Sequence variants of a minibinder against a bacterial plasmid transfer protein

The target is a bacterial plasmid transfer protein.

Target sequence: MKKNGNFLRYSNFTSGGVMSNSNLISSIELTRKNLRAQIEGLRVEAEDLITKYWIKWKERNHQEINLTRHSKVPKREYLGSYAPKVELIGNARKVTITWHQFSPYKTRAPSHMSKRVQPMKSGKYSKNCFVNHASWEYEMISETEALLEPYREMLELYHSAYIELGRKIRQYSKTKVAQ

Starting binder sequence: MIKLSDVKGLSKEESLQRLEKAYDDKDAEFNKLFGDLGMEKEPTENPLETIRRMNKAAADMKEIQAMIEEVES

Modelled complex:
Amino acid sequence: MKKNGNFLRYSNFTSGGVMSNSNLISSIELTRKNLRAQIEGLRVEAEDLITKYWIKWKERNHQEINLTRHSKVPKREYLGSYAPKVELIGNARKVTITWHQFSPYKTRAPSHMSKRVQPMKSGKYSKNCFVNHASWEYEMISETEALLEPYREMLELYHSAYIELGRKIRQYSKTKVAQ
Amino acid sequence: MIKLSDVKGLSKEESLQRLEKAYDDKDAEFNKLFGDLGMEKEPTENPLETIRRMNKAAADMKEIQAMIEEVES
């Protein structure tokens, strides 16, 4: 039953095996191209959701500053500090939806005054992830996260598929079966 | 913005070094703009323009990533 024997030659007689690998690789390449397009679409839609959060978040912070000034209330930490981000992370440059906490005292580079919020071990973001949020802020975080969560899930799924299919192309191309 | 024509004729190694540098420069620009947007003390003259520039930098990074993948293939 050795592969260099007649049994494997007979299977190669149909040439479908050789054509199937070439057609299979082409099919995988098409699928990967489609996955890349879907990832890009999800990135842009997530950016739109994030933009809407930023506009409302900054408007609310300005209102809180103005309210404090006129009321003579002692300076308080009512300002929001949490905002979402679409990042490219790691060697695979994975499109990832994260949350960041801004702190003016934590970095030597003023333009990078934030750190990434750690999600729960499940990968979900609960209220406990946003320690010391402003009193008004978590409602905005929660509403936006509910909209972002499906995008984060699909980005994870599409990225994993994109990577795994790339491995399959490299594997099948090394067998020296019709290219 | 860098293009594949800018690395035409270079070795694979030199092309990747140029593309990775360009990617890192865009990443730094993106993160600076993100920090500027989040800082209460630093006036963002136009928040929508800052966001637009951030989104452009992110799109550029994706294009550069695609160029890197093409050169590596």
């Amino acid at each position: 039953m050795k592969k260099n024997g007649n049994f494997l030659r007979y299977s190669n007689f149909t040439s479908g095996g050789v054509m199937s690998n070439s057609n299979l690789i082409s099919s995988i390449e098409l699928t990967r191209k489609n996955l890349r397009a879907q990832i890009e679409g999800l990135r842009v839609e997530a950016e739109d959701l994030i933009t809407k959060y930023w506009i409302k978040w900054k408007e609310r912070n300005h209102q809180e500053i103005n309210l404090t000034r006129h009321s003579k209330v002692p300076k308080r930490e009512y300002l929001g500090s949490y905002a979402p981000k679409v990042e490219l992370i790691g060697n695979a440059r994975k499109v990832t939806i994260t949350w960041h906490q801004f702190s003016p005292y934590k970095t030597r580079a003023p333009s990078h005054m934030s750190k990434r919020v750690q999600p729960m071990k499940s990968g979900k973001y609960s209220k406990n992830c946003f320690v010391n949020h402003a009193s008004w802020e978590y409602e905005m975080i929660s509403e936006t996260e509910a909209l972002l969560e499906p995008y984060r899930e699909m980005l994870e799924l599409y990225h994993s598929a994109y990577i795994e299919l790339g491995r399959k192309i490299r594997q099948y191309s090394k067998t020296k079966v019709a290219q | 913005m860098i293009k594949l024509s800018d690395v035409k004729g270079l070795s694979k190694e030199e092309s990747l070094q140029r593309l990775e540098k360009a990617y890192d420069d865009k990443d730094a620009e993106f993160n600076k703009l993100f920090g500027d947007l989040g800082m209460e003390k630093e006036p963002t003259e136009n928040p929508l323009e800052t966001i637009r520039r951030m989104n452009k930098a992110a799109a550029d990074m994706k294009e550069i990533q695609a160029m890197i993948e093409e050169v590596e293939s």

All structures and effects described here come from computation, and none has been measured in an experiment.

(1) The first mutant combines D36->N in binder helix 1 with A59->Y in helix 2, and it is a far poorer predicted binder than the starting design. D36 has no lasting contact with the target, and A59 only grazes target R43. The model cannot place the mutant reliably. A tyrosine may be too large for the space beside R43, but its effect cannot be separated from the loss of charge at position 36.

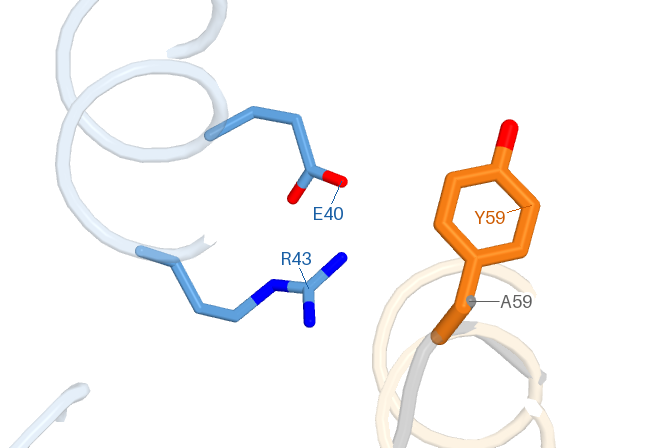
A59->Y overlaid on the earlier pose, with the old side chain in gray, the new one in orange, and target E40 and R43 in blue. Dashes in these pictures mark polar contacts in a single prediction; the description keeps to bonds found in a majority of the models.

(2) With L48->K and E69->K, both in helix 2, computed binding goes down sharply. In the starting design, L48 rests against target I55 and E69 forms a hydrogen bond with target Y162; the mutant has no dependable binding position. Either change could be responsible, since one puts a charge on a nonpolar contact and the other removes a hydrogen-bond acceptor.

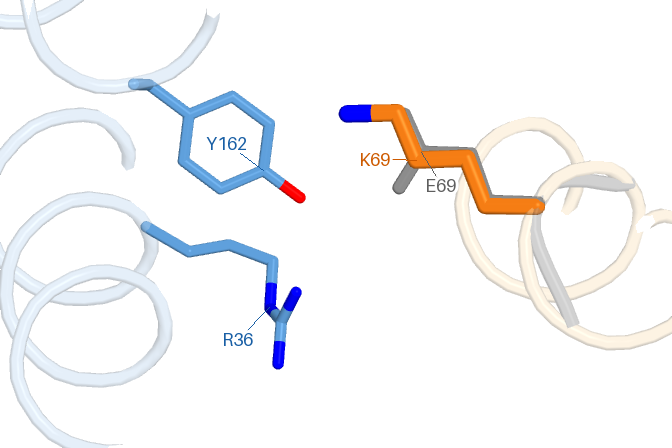
E69->K overlaid on the earlier pose, near target R36 and Y162.

(3) The single change G38->Q, at the end of helix 1, is expected to reduce affinity greatly. G38 lies just within reach of target W54, W57 and F102, and with glutamine there the model finds no convincing complex. Having no side chain probably lets the helix approach these aromatic rings, although glycine may also help the chain turn into the following loop.

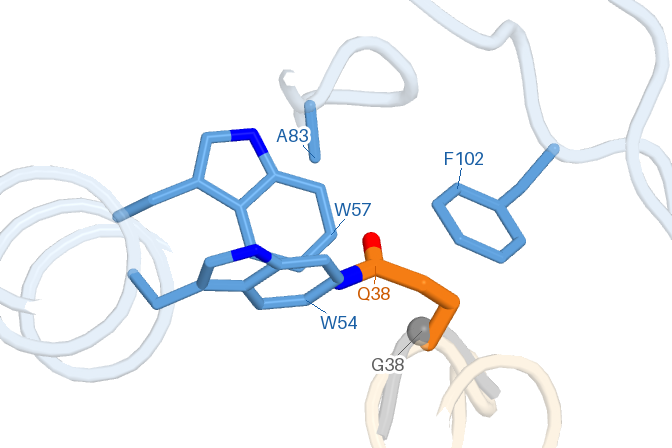
G38->Q overlaid on the earlier pose, among target W54, W57, A83 and F102.

(4) F34->E in helix 1 makes the design much less likely to bind, by the model. F34 nestles among target W54, K85, H100 and F102, whereas the glutamate mutant cannot be positioned with confidence. The likely cost is that of burying a carboxylate in a largely aromatic pocket, which the nearby positive charge of K85 apparently does not offset.

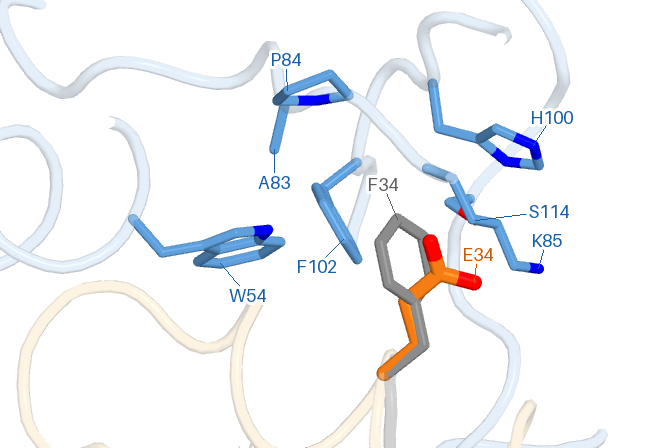
F34->E overlaid on the earlier pose, with target W54, K85, H100 and F102.

(5) Pairing G38->Q with Q65->L in helix 2 gives a much poorer predicted binder, with no well-defined complex. Q65 normally lies against target R93 and hydrogen-bonds to the backbone of target A92, a bond that a leucine side chain cannot make. Because G38->Q is already very damaging alone, this mutant says little about position 65.

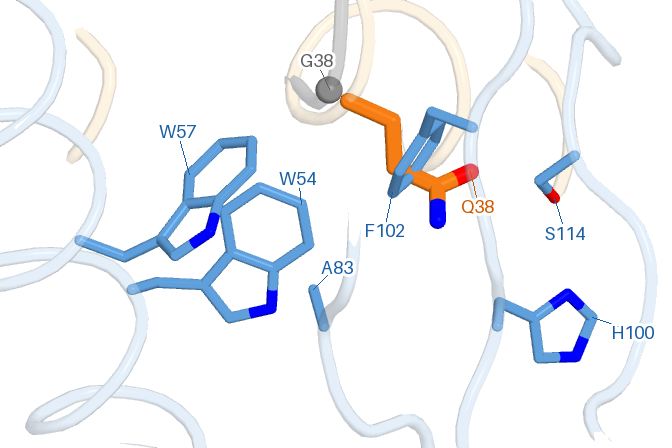
G38->Q overlaid on the earlier pose, beside target W54, W57, H100 and F102.

(6) Computed binding falls steeply with M61->F in helix 2. The methionine leans on target L88, and no trustworthy arrangement emerges once it is replaced. Both side chains are hydrophobic, so shape is the probable cause: a flexible methionine can fit where a rigid ring may not.

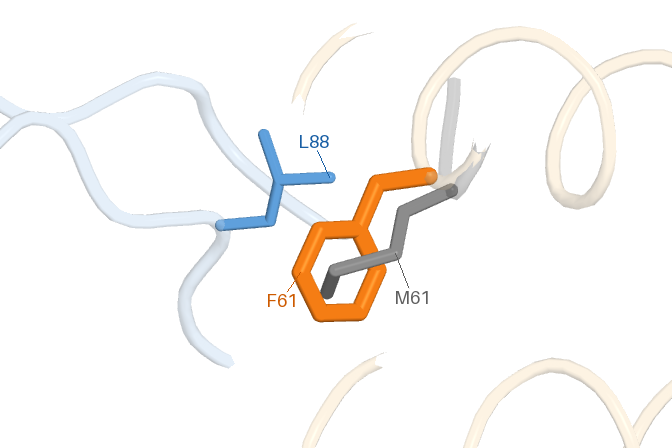
M61->F overlaid on the earlier pose, next to target L88.

(7) The mutant carrying G38->I and, in the adjoining loop, M39->W is far less likely to bind, according to the model. Originally, G38 sits close to the target's aromatic patch and M39 only brushes target K58 and M113. The mutant's placement is uncertain. Crowding at position 38 would agree with the glutamine result, but the tryptophan may contribute too. The starting design remains the current lead.

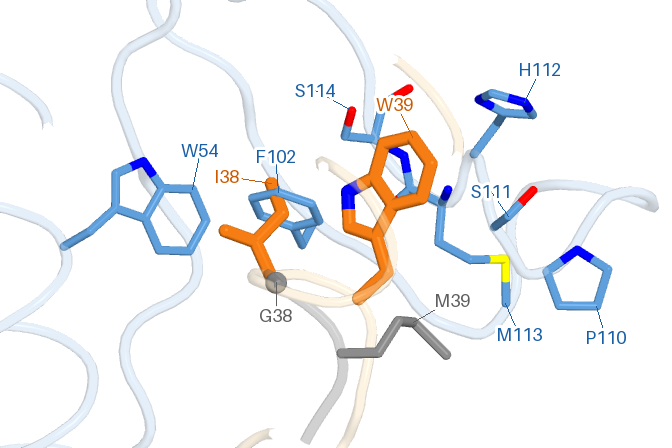
M39->W and G38->I overlaid on the earlier pose, with target W54, F102 and M113.

(8) K62->W in helix 2 is expected to enhance affinity, and this mutant becomes the current lead. The lysine lies along target R43, L88 and V95. Tryptophan keeps the V95 contact, settles against target R36, I39, E40 and H159, and is linked to R36 by a backbone hydrogen bond. Its broad ring probably fills this site better, and removing a positive charge near target arginines may also help. Elsewhere, binder E20 gains a salt bridge and Q65 a hydrogen bond with target R93, and binder I51 reaches target W54, while M61 loses its contact with target L88.

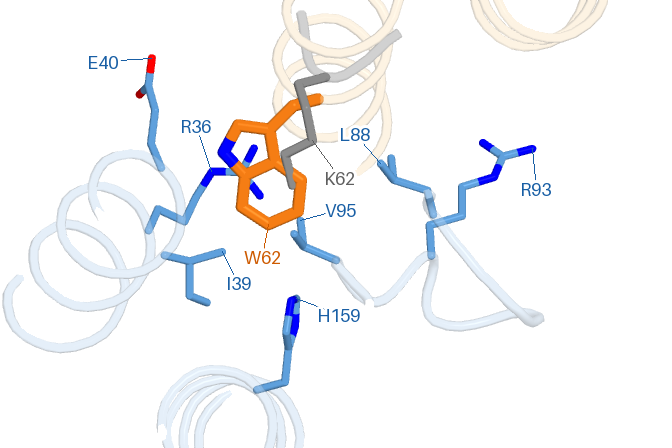
K62->W with target R36, I39, E40, V95 and H159.

(9) Introducing F34->L into the current lead yields a poorer predicted binder. Leucine still touches target W54 and F102 and adds W57, but gives up K85 and H100. The binder shifts: D27 pairs with target K85, F30 meets target W54, and L37 moves from W54 to target K58, while E20 and Y23 lose their hold on target R93. A smaller aliphatic group seems to be only a partial substitute for the phenyl ring.

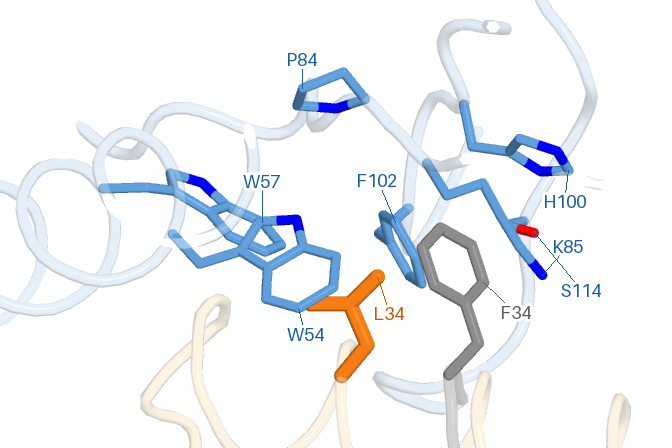
F34->L with target W54, W57, K85, H100 and F102.

(10) Together, E20->H in helix 1 and P47->K in helix 2 send computed binding far down. Histidine makes no stable contact in place of the salt bridge from E20 to target R93. Lysine trades the proline's contact with target K58 for a salt bridge to target E59. The binder also moves, separating W62 from target H159 and E69 from its packing against target Y162. The new ion pair evidently does not compensate, though neither change can be blamed alone.

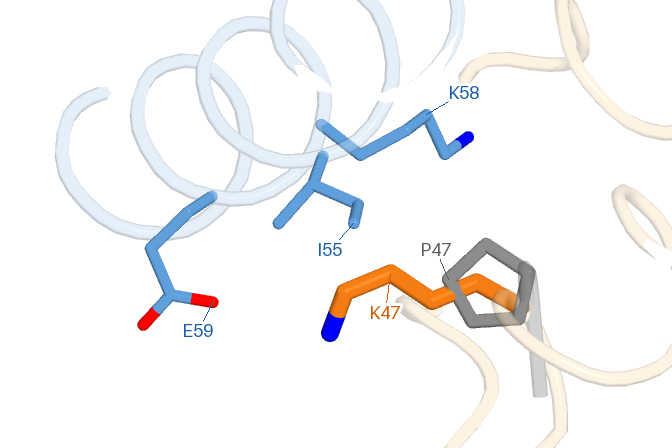
P47->K with target I55, K58 and E59.

(11) F34->Q with A66->W in helix 2 is expected to reduce affinity severely. In the current lead, F34 fills the aromatic pocket and A66 scarcely reaches target R36; the mutant has no reliable docked structure. A polar amide is probably ill suited to the pocket, and a large ring at position 66 could add crowding.

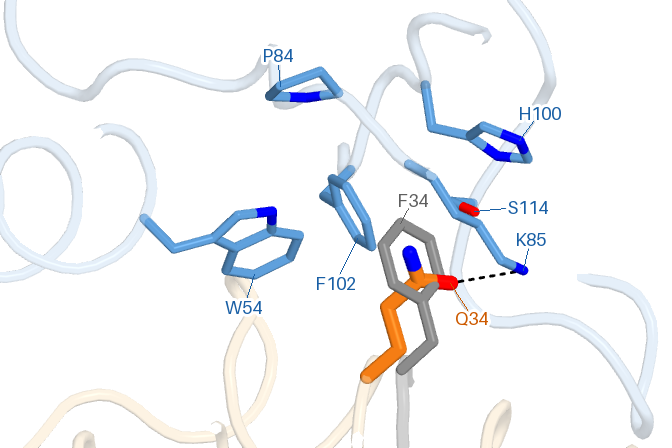
F34->Q with target W54, K85, H100 and F102.

(12) When F34->Q is instead combined with Q65->D, the model again rates binding as much less likely and cannot settle on a complex. Q65 rests against target R93 and hydrogen-bonds to it. Aspartate could attract that arginine but may be too short to keep the same geometry. The change shared with the previous mutant points toward position 34, although it is never tested alone.

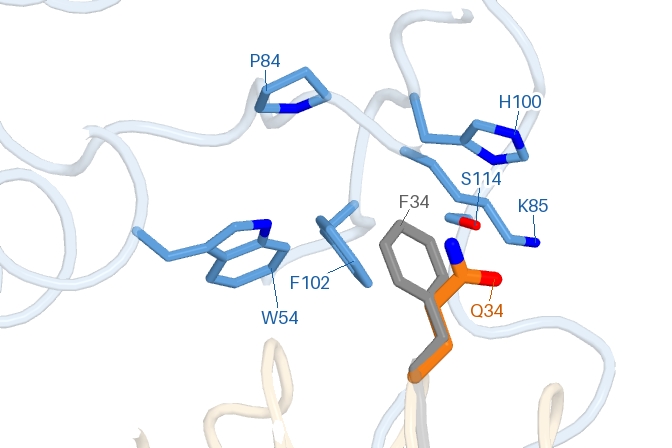
F34->Q overlaid on the earlier pose, among target W54, K85, H100 and F102.

(13) The mutant with F30->Q in helix 1 and E40->L in the loop is a better predicted binder, and both changes join W62 in the current lead. Glutamine preserves the contact that F30 makes with target K85 and adds a hydrogen bond to the backbone of V86, in a target strand. E40 only skims target N61 and I65, whereas leucine fits against target W57, N61 and L79. Satisfying a backbone polar group and covering a nonpolar surface are both plausible gains, and their shares are unresolved.

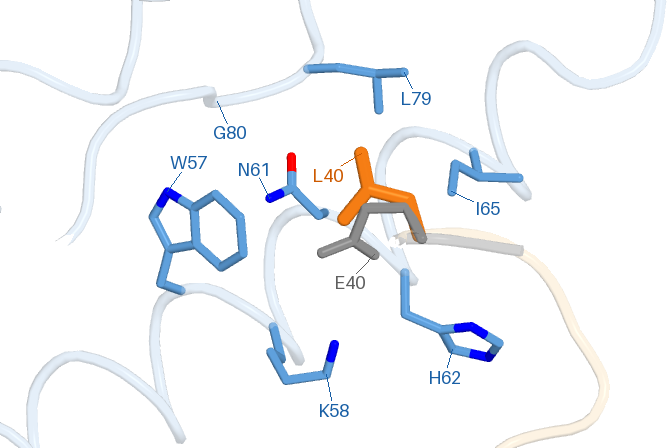
E40->L with target W57, N61, I65 and L79.

(14) Computed binding drops a long way with E20->D and F34->P, both in helix 1. Aspartate retains the salt bridge to target R93, and proline still meets target W54, K85 and F102, though not H100. Binder L40 loses target W57, and P47 loses target K58. These modest losses hardly explain so large a drop. Proline may distort the helix and underfill the pocket, but a cost from the shorter acid is not excluded.

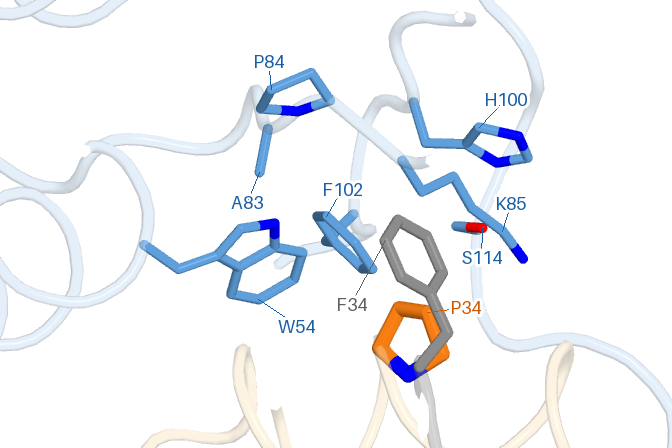
F34->P with target W54, K85, H100 and F102.

(15) P47->T, near the start of helix 2, leaves predicted affinity about the same, and the current lead is kept. Threonine lies against target K58 just as proline does, which suggests that this contact does not depend on the proline ring.

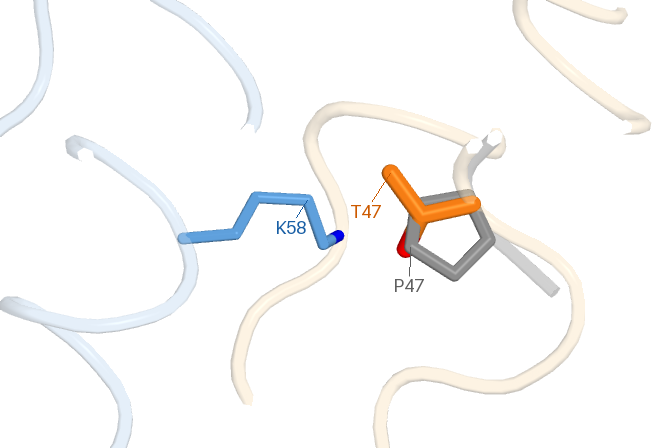
P47->T beside target K58.

(16) With G35->Y in helix 1 and W62->T in helix 2, the design is about as likely to bind as the current lead, by the model, and neither change is carried forward. G35 is barely in contact with target F102, while tyrosine reaches target M113. Threonine gives up the tryptophan's contacts with target R36, I39, V95 and H159, but hydrogen-bonds to target E40 and touches both it and target L88. Binder Q30 no longer rests on target K85. Gains and losses may cancel, so the result does not show that either change is neutral alone.

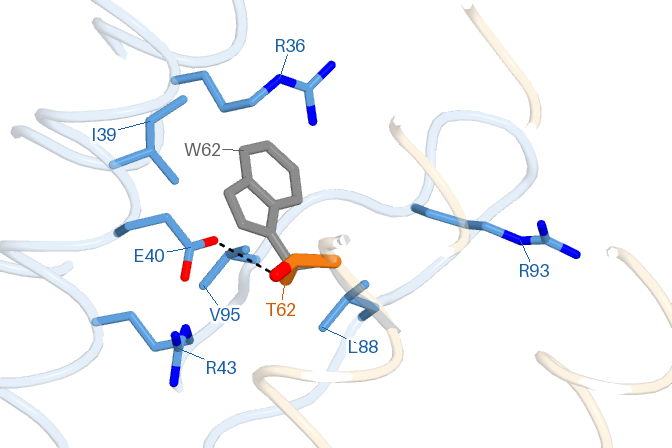
W62->T with target R36, I39, E40, L88 and V95.

The best design of the series is mutant 13, which carries F30->Q, E40->L and K62->W and is a far better predicted binder than the starting design.

Final binder sequence: MIKLSDVKGLSKEESLQRLEKAYDDKDAEQNKLFGDLGMLKEPTENPLETIRRMNKAAADMWEIQAMIEEVES

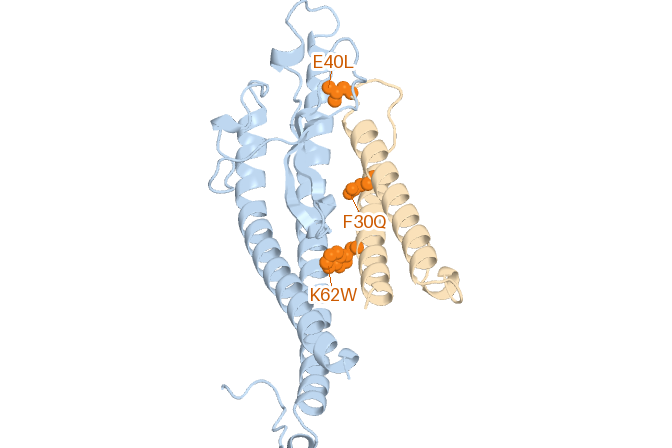
The whole final complex, with the target in pale blue, the binder in pale orange and the side chains that differ from the start as orange spheres.

The predictions favor a binder that covers the target's aromatic patch around W54, W57 and F102 with closely fitting nonpolar groups. Phenylalanine at binder position 34 is preferred to every replacement tried, with L37 and I51 adding cover on target W54 and L40 extending it toward target W57 and L79. Along helix 2, the favored set includes leucine at 48 against target I55, a flexible methionine at 61 against target L88, and tryptophan rather than lysine at 62, although threonine there is tolerated alongside Y35. Position 47 accepts proline or threonine.

Polar partners complete the modelled interface: binder Q30 for the backbone of target V86, N31 for target K85, E20 and Q65 for target R93, and E69 for target Y162. Their individual contributions are not isolated. The predictions argue most directly against a charged or smaller residue at 34, replacing glycine 38 with a side chain as large as glutamine, and a rigid ring at 61. Paired changes also suggest avoiding glutamine or proline at 34, bulk at 59, lysines at 48 and 69, and loss of the acid at 20.